A Nanobody Against a DUF86 Domain-Containing Protein

A glutamate, its acidic side chain set beside a patch of hydrophobic residues, distinguished the largely helical site studied here on a DUF86 domain-containing protein. The binder was a nanobody, and both chains were numbered sequentially. All structures and binding effects were computed, and however plausible, they remained unmeasured predictions.

Target sequence: MSKRDWRLFLIDMLESIEKIESYISGVSRDGFLKDEKTKDAVVRNLEIIGEAANQIPEENRKRYNDVPWTQIVGLRNRLIHGYFVVDYEIVWNVISGELSDLKIRIKKILEREGL

Starting nanobody: DVQLVESGGGLVHPGGSLRLSCAASGRTFFLGQMGWFRQAPGKDREFVAAILLADGDTYYADSVQGRFTISRDNDKNSVYLQMNSLKPEDTAVYYCAAVYSDEPVTDPSEYDYWGRGTQVTVSS

Computed backbone of the complex, before any changes:
Amino acid sequence: MSKRDWRLFLIDMLESIEKIESYISGVSRDGFLKDEKTKDAVVRNLEIIGEAANQIPEENRKRYNDVPWTQIVGLRNRLIHGYFVVDYEIVWNVISGELSDLKIRIKKILEREGL
Amino acid sequence: DVQLVESGGGLVHPGGSLRLSCAASGRTFFLGQMGWFRQAPGKDREFVAAILLADGDTYYADSVQGRFTISRDNDKNSVYLQMNSLKPEDTAVYYCAAVYSDEPVTDPSEYDYWGRGTQVTVSS
């Protein structure tokens, strides 16, 4: 796969992270948990992040091993418990407290790849 | 942003067993692996065991293979080290460590987060 093709998946991840950040800007935890539209939009973008990471070839992922690729690719399955119930409290913890570090790491990869 | 707290250390006779626990808190959702290192007096910190958090694959130093078992609690951010058939040379401070990489890592310089350690003493 060409270097250029797989880098588009990094851009997709970054755009979805930025969408999530926009959707929850100024939103409290309790506000998020009560907002079905925002919950659906956030979950959809988390799915896109995992799908985009999965499309990146393993050889390229291994070069940037400070990113937890397997955890990201498995993101959807980690948020679903039991009979396909989304754990929105875990979702909130991820989007409010952990996603920014991932964003930084993706930006560093793009810089190294000339973007 | 990641805190690791070890427990379970102590004094035991040769041939005995101990179980170490490590509880992780903070920004743990994307951690790639957790492991155990040890440091005997006057020696460098050395790798003992690690577990990859996504799939549960485990890795061991040759000196503990078959005697020690690393495991995890999926419902809690905790990792355990079951130490059987303990020998005097297992005496050390045991440290829990964590890193975001999900490729196997045995070099202590590659781990970003460390606990304070727990003492294990094996003495007759």

The glutamate was the target's E98. In the starting model, CDR1 laid F29 and F30 against it and the neighbouring hydrophobic patch, while CDR3 reached the target from N65 to T70. Every mutation was made in the nanobody, and each mutant was compared with the current lead, initially the starting design.

With F29L included, the binder was predicted to underperform the current lead by a wide margin. F29 had rested against target L75, R78, L79, I90, V94 and E98, with backbone hydrogen bonds to R78 and E98. The mutant yielded no reliable pose, suggesting that leucine, although hydrophobic, could not replace the broad aromatic ring.

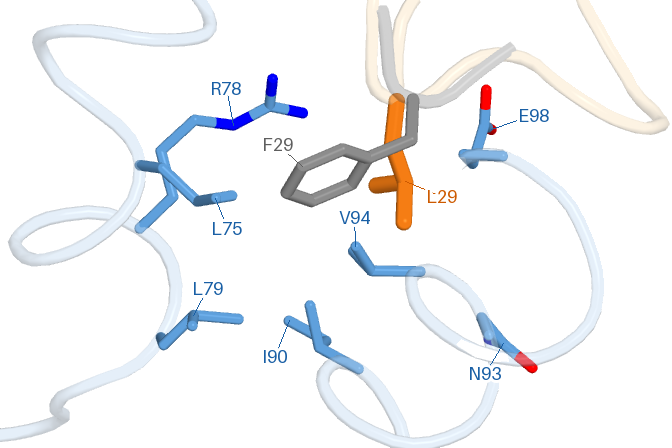
F29L is shown near target L75, R78, V94 and E98, with the old side chain gray, the new one orange and target residues blue. The close-ups each come from a single predicted structure, whose polar contacts are dashed; the text follows the consensus of the predictions, so the two can differ.

The predicted effect of G26L/D102Y was much weaker binding. G26 in CDR1 had only grazed target E98, whereas D102 in CDR3 had hydrogen-bonded to T70 and to the backbone of W69 and T70. A carboxylate suits exposed backbone amides, and tyrosine probably could not reproduce that fit. No dependable complex emerged, however, and the two mutations could not be separated.

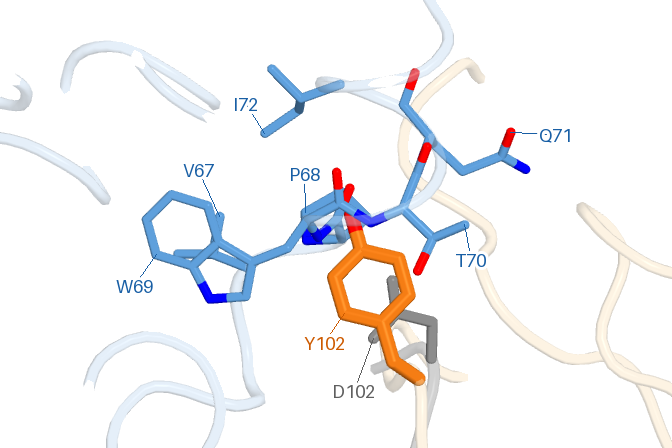
D102Y is overlaid on the earlier pose, near target P68, W69 and T70.

F29L/S101A was examined next, and predicted binding was greatly diminished. Alanine removed the hydroxyl of CDR3 residue S101, which had bonded to the backbone of target N65. The placement was again uncertain, but since F29L alone had done the same, little could be learned about the serine.

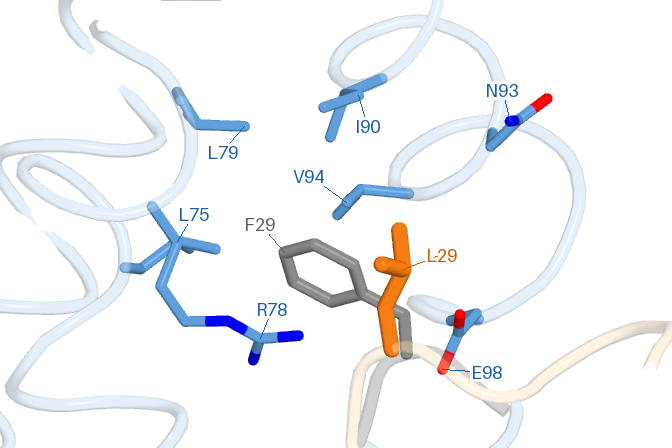
F29L is shown near target L75, R78, I90 and V94.

The E103R mutant's predicted affinity increased greatly. In CDR3, E103 had packed on target N65, which arginine scarcely reached, so the local contacts did not explain the gain. The whole pose shifted: T28 gained packing on target N93 and a hydrogen bond to E98, while F30 took up contact with R78 as F29 left both R78 and L75. Reversing a charge near the target's acidic D66 may have favored this arrangement. E103R was carried forward.

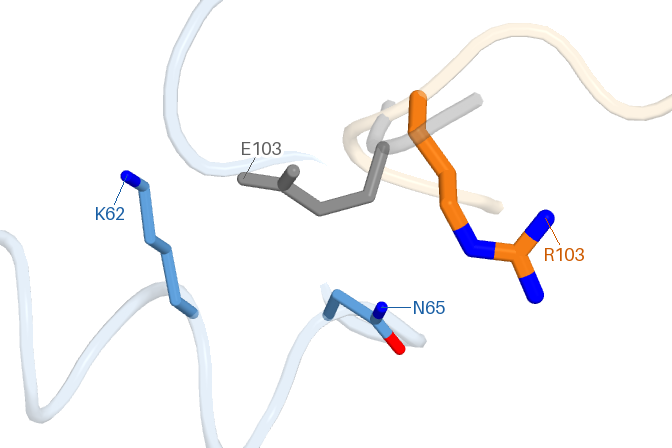
E103R is shown beside target K62 and N65.

As for T28Y/L52N, the binder ended up with much worse modelled binding. Tyrosine gave up T28's packing on target N93 and its hydrogen bond to E98, while asparagine in CDR2 lost L52's faint contact with Q71. The threonine's contacts seemed the greater loss, although neither mutation was tested alone.

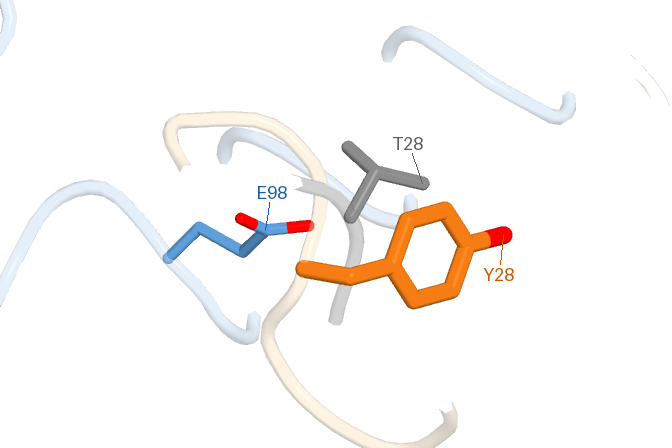
T28Y is shown near target E98, with the old binder overlaid on the new pose.

With L52K/Y100I included, the binder was expected to outbind the current lead. Lysine, with its longer reach, packed on target Q71, which leucine had only brushed. In CDR3, isoleucine kept Y100's contact with target P68 and exchanged its packing and hydrogen bond at E98 for packing on R105. The backbone of F29 also gained a bond to E98. The credit could not be divided, and both mutations were retained.

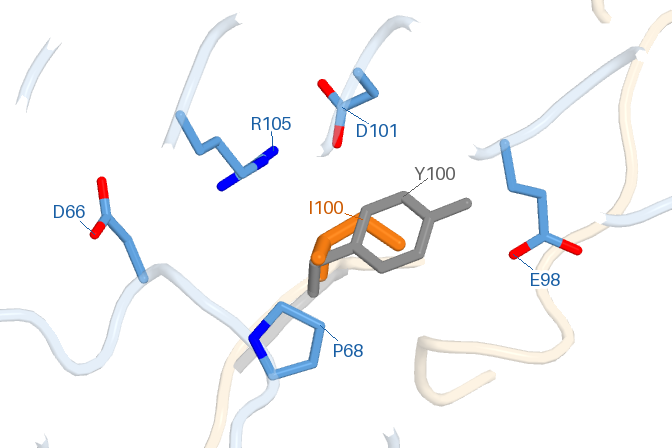
Y100I is shown among target P68, E98 and R105.

The expected effect of T28V/D55Q was a large weakening of binding. Valine resembles threonine in shape but lacks its hydroxyl, and both the hydrogen bond to target E98 and the packing on N93 disappeared. In CDR2, D55 had bonded to target Q71 and packed on R78, whereas glutamine engaged T70 instead. Either the missing hydroxyl or the missing charge could have contributed.

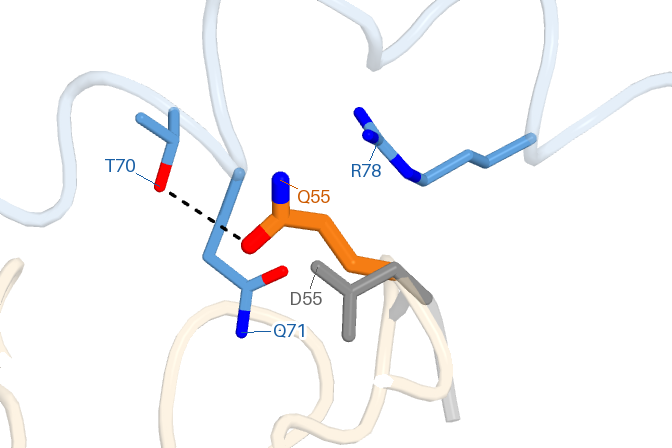
D55Q is shown near target T70, Q71 and R78.

When F30L/L31V/R103Y was examined, predicted binding was sharply reduced. F30 had covered target R78, L79, I90 and V94, and the backbones of F30 and L31 had both bonded to E98. Smaller side chains may have unsettled this CDR1 segment, but the positive charge of R103, at the edge of target N65, was also removed. Without a credible pose, the cause remained open.

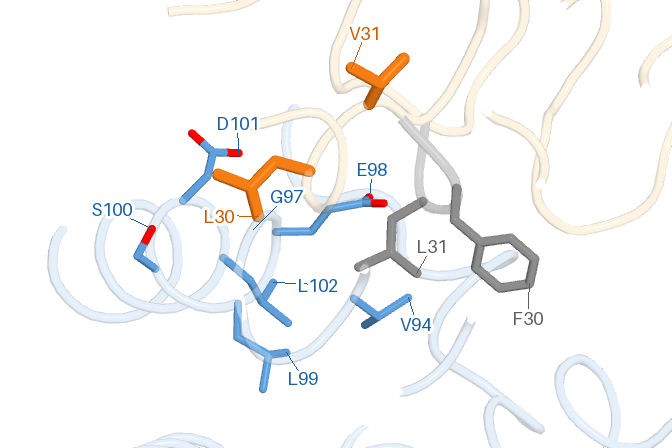
F30L and L31V are overlaid on the earlier pose, near target V94, G97 and E98.

The F29E/L31I/S101T mutant's computed affinity fell steeply, and no convincing complex formed. F29 and L31 had bonded to target E98 through their backbones, and S101 to the backbone of target N65. The new glutamate may have been repelled by E98, or the branching of isoleucine and threonine close to the main chain may have strained the loops.

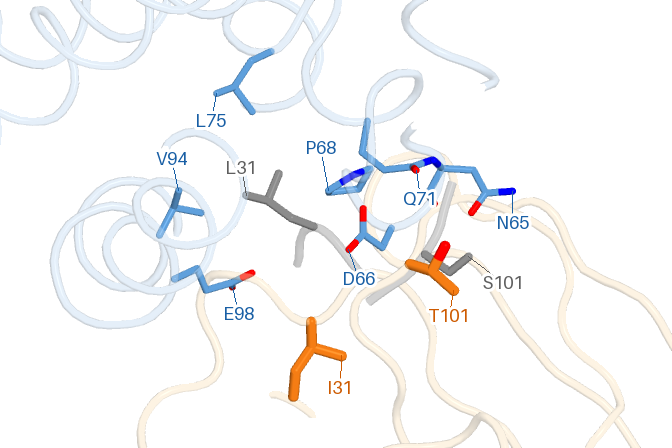
L31I and S101T are overlaid on the earlier pose, near target N65, P68, V94 and E98.

As for F30W/D55H/D102F, predicted binding ended up far worse, with no settled pose. Tryptophan added bulk at the hydrophobic patch, histidine removed the negative charge beside target R78, and phenylalanine removed the carboxylate at W69 and T70. Each was a plausible cause, the last echoing the earlier mutant containing D102Y.

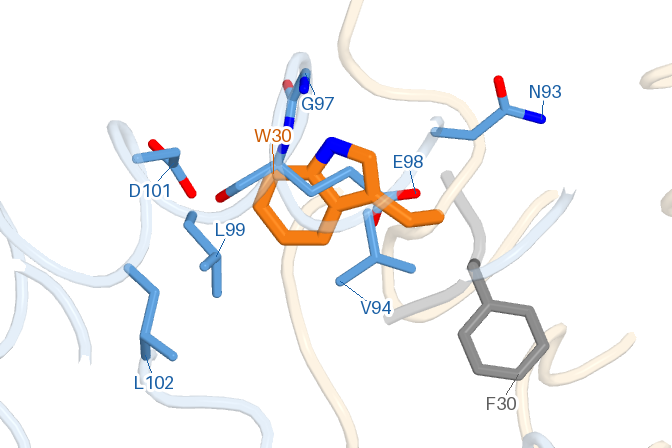
F30W is overlaid on the earlier pose, near target N93, V94 and E98.

With F30I/A54L/E110N included, the binder was predicted to outperform the current lead. Isoleucine kept F30's contacts with target I90 and V94 and its backbone bond to E98, but left R78 and L79. In CDR2, leucine extended A54's contact with Q71 across G74, L75 and R78, so the two side chains seemed to share out the surface. CDR3 position 110 made no lasting contact before or after.

Elsewhere, binder R27 gained a salt bridge to target D101, and L31 packed on P68 and V94, while I100 left R105 and S101 lost its bond to N65. No mutation was isolated, and all three were kept.

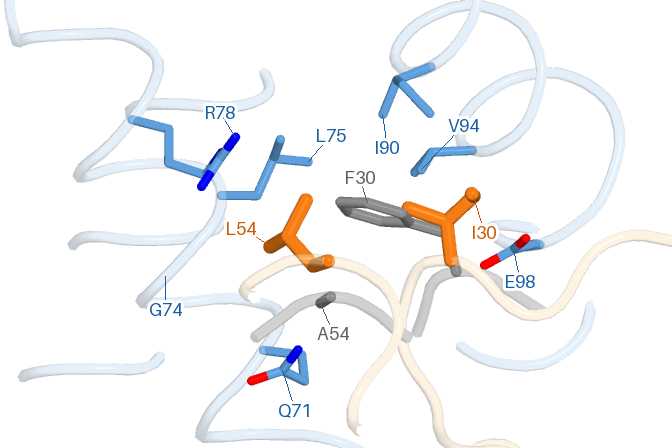
F30I and A54L are shown against target Q71, L75, R78, I90 and V94.

The computed effect of R27Y/F29R/D102I was far weaker binding. Tyrosine could not keep R27's salt bridge to target D101, arginine put a charge where F29 had bonded to E98 through its backbone, and isoleucine could not accept D102's side-chain hydrogen bonds at W69 and T70. The mutant had no trustworthy pose from which to weigh these changes.

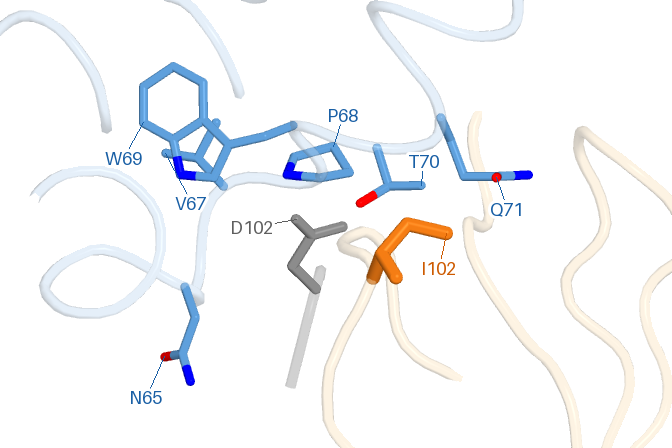
D102I is overlaid on the earlier pose, near target N65, W69 and T70.

D102W was then examined alone, and it greatly diminished predicted binding. Aspartate had made main-chain bonds with target N65 and V67 besides its bonds at W69 and T70. Tryptophan merely skimmed this stretch, and binder L31 and S101 lost their packing on P68 and D66. Together with the earlier mutants at this position, this suggested a need for a small hydrogen-bond acceptor that hydrophobic bulk could not meet.

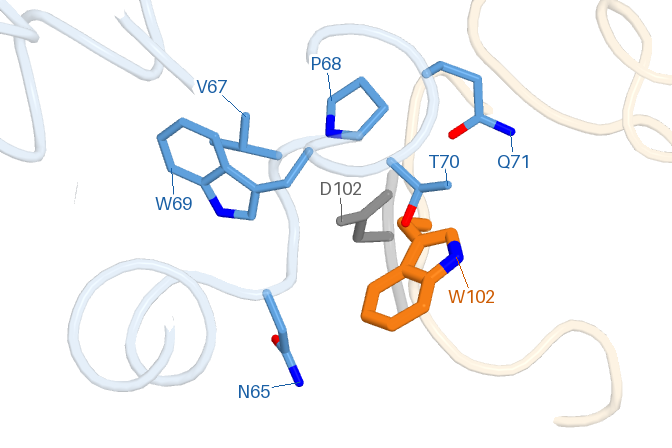
D102W is shown beside target N65, V67, W69 and T70.

The I30D mutant's predicted affinity decreased greatly, and it could not be placed with confidence. Isoleucine had packed on target I90, V94 and E98. Aspartate was presumably costly to bury against the first two and repelled by the third. Hydrophobicity alone was no guarantee here, since the combinations carrying leucine or tryptophan had also fared poorly.

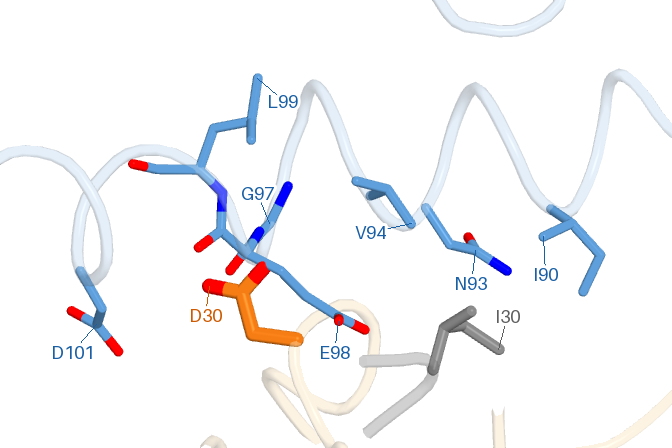
I30D is overlaid on the earlier pose, near target I90, V94 and E98.

As for D55N, the binder ended up with weaker predicted binding. By then D55 lay only lightly against target Q71 and R78, and asparagine retained just the Q71 contact. Binder L54 gained a backbone bond to R78, while I30 lost its packing on I90. Since the two side chains are similar in size, the aspartate's charge probably helped through attraction to R78, consistent with the other replacements tried there.

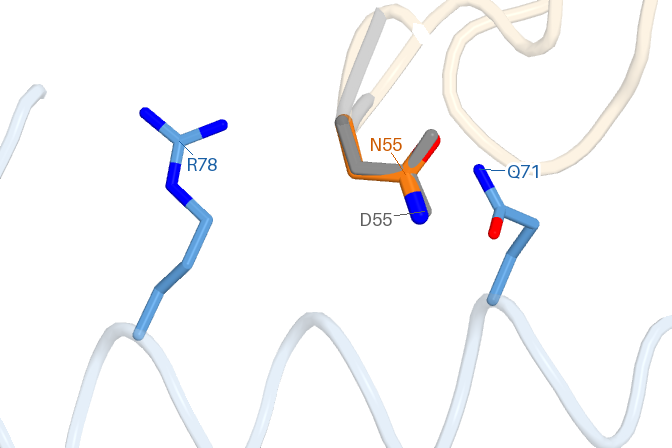
D55N is shown near target Q71 and R78.

With L31Y/D55I included, the binder was expected to fall far behind the current lead. Tyrosine kept L31's contacts and added target I72, L75 and E98, while isoleucine made a backbone bond to Q71. Other contacts also appeared, but binder I30, I100 and R103 lost their packing on I90, E98 and D66, respectively. The larger ring may have displaced its neighbours, compounding the loss of the D55 charge.

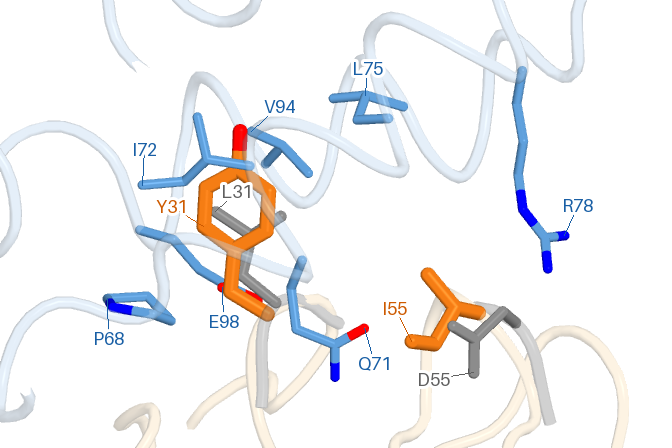
L31Y and D55I are shown among target Q71, I72, L75, R78 and V94.

The best design overall carried F30I/L52K/A54L/Y100I/E103R/E110N. It had a confidently modelled interface and was predicted to bind far better than the starting nanobody.

Final nanobody: DVQLVESGGGLVHPGGSLRLSCAASGRTFILGQMGWFRQAPGKDREFVAAIKLLDGDTYYADSVQGRFTISRDNDKNSVYLQMNSLKPEDTAVYYCAAVISDRPVTDPSNYDYWGRGTQVTVSS

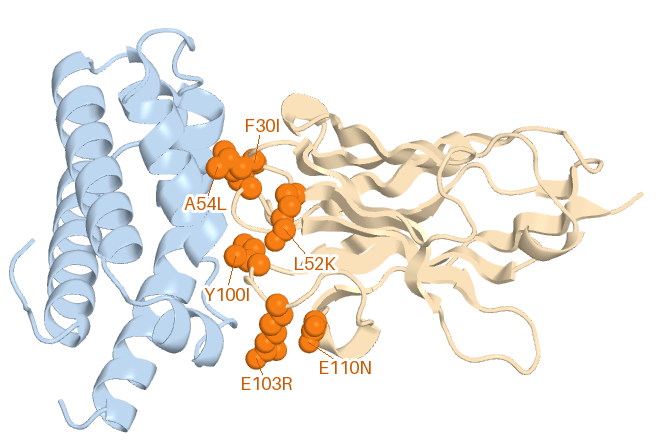
The final complex is shown with the target pale blue, the binder pale orange and the side chains that differ from the start as orange spheres.

Taken together, the predictions favored two polar anchors with hydrophobic packing between them. At one, target E98 bonded to binder T28 and the backbone of residues 29 to 31, with R27 pairing with target D101 nearby. At the other, binder D102 bonded to target W69 and T70, and R103 lay against N65 and D66. Between them, binder I30, L31, L54 and I100 covered target P68, L75, I90 and V94 with medium-sized aliphatic side chains, while K52 packed on Q71. The models also favored keeping binder F29, and an acid at position 55 near target R78.

According to the predictions, the clearest things to avoid in the binder were leucine at position 29, an acid at 30 or 103, bulky hydrophobic residues at 102 and loss of the charge at 55. Replacing T28 or L31 was also disfavored, though only ever in combination with other mutations.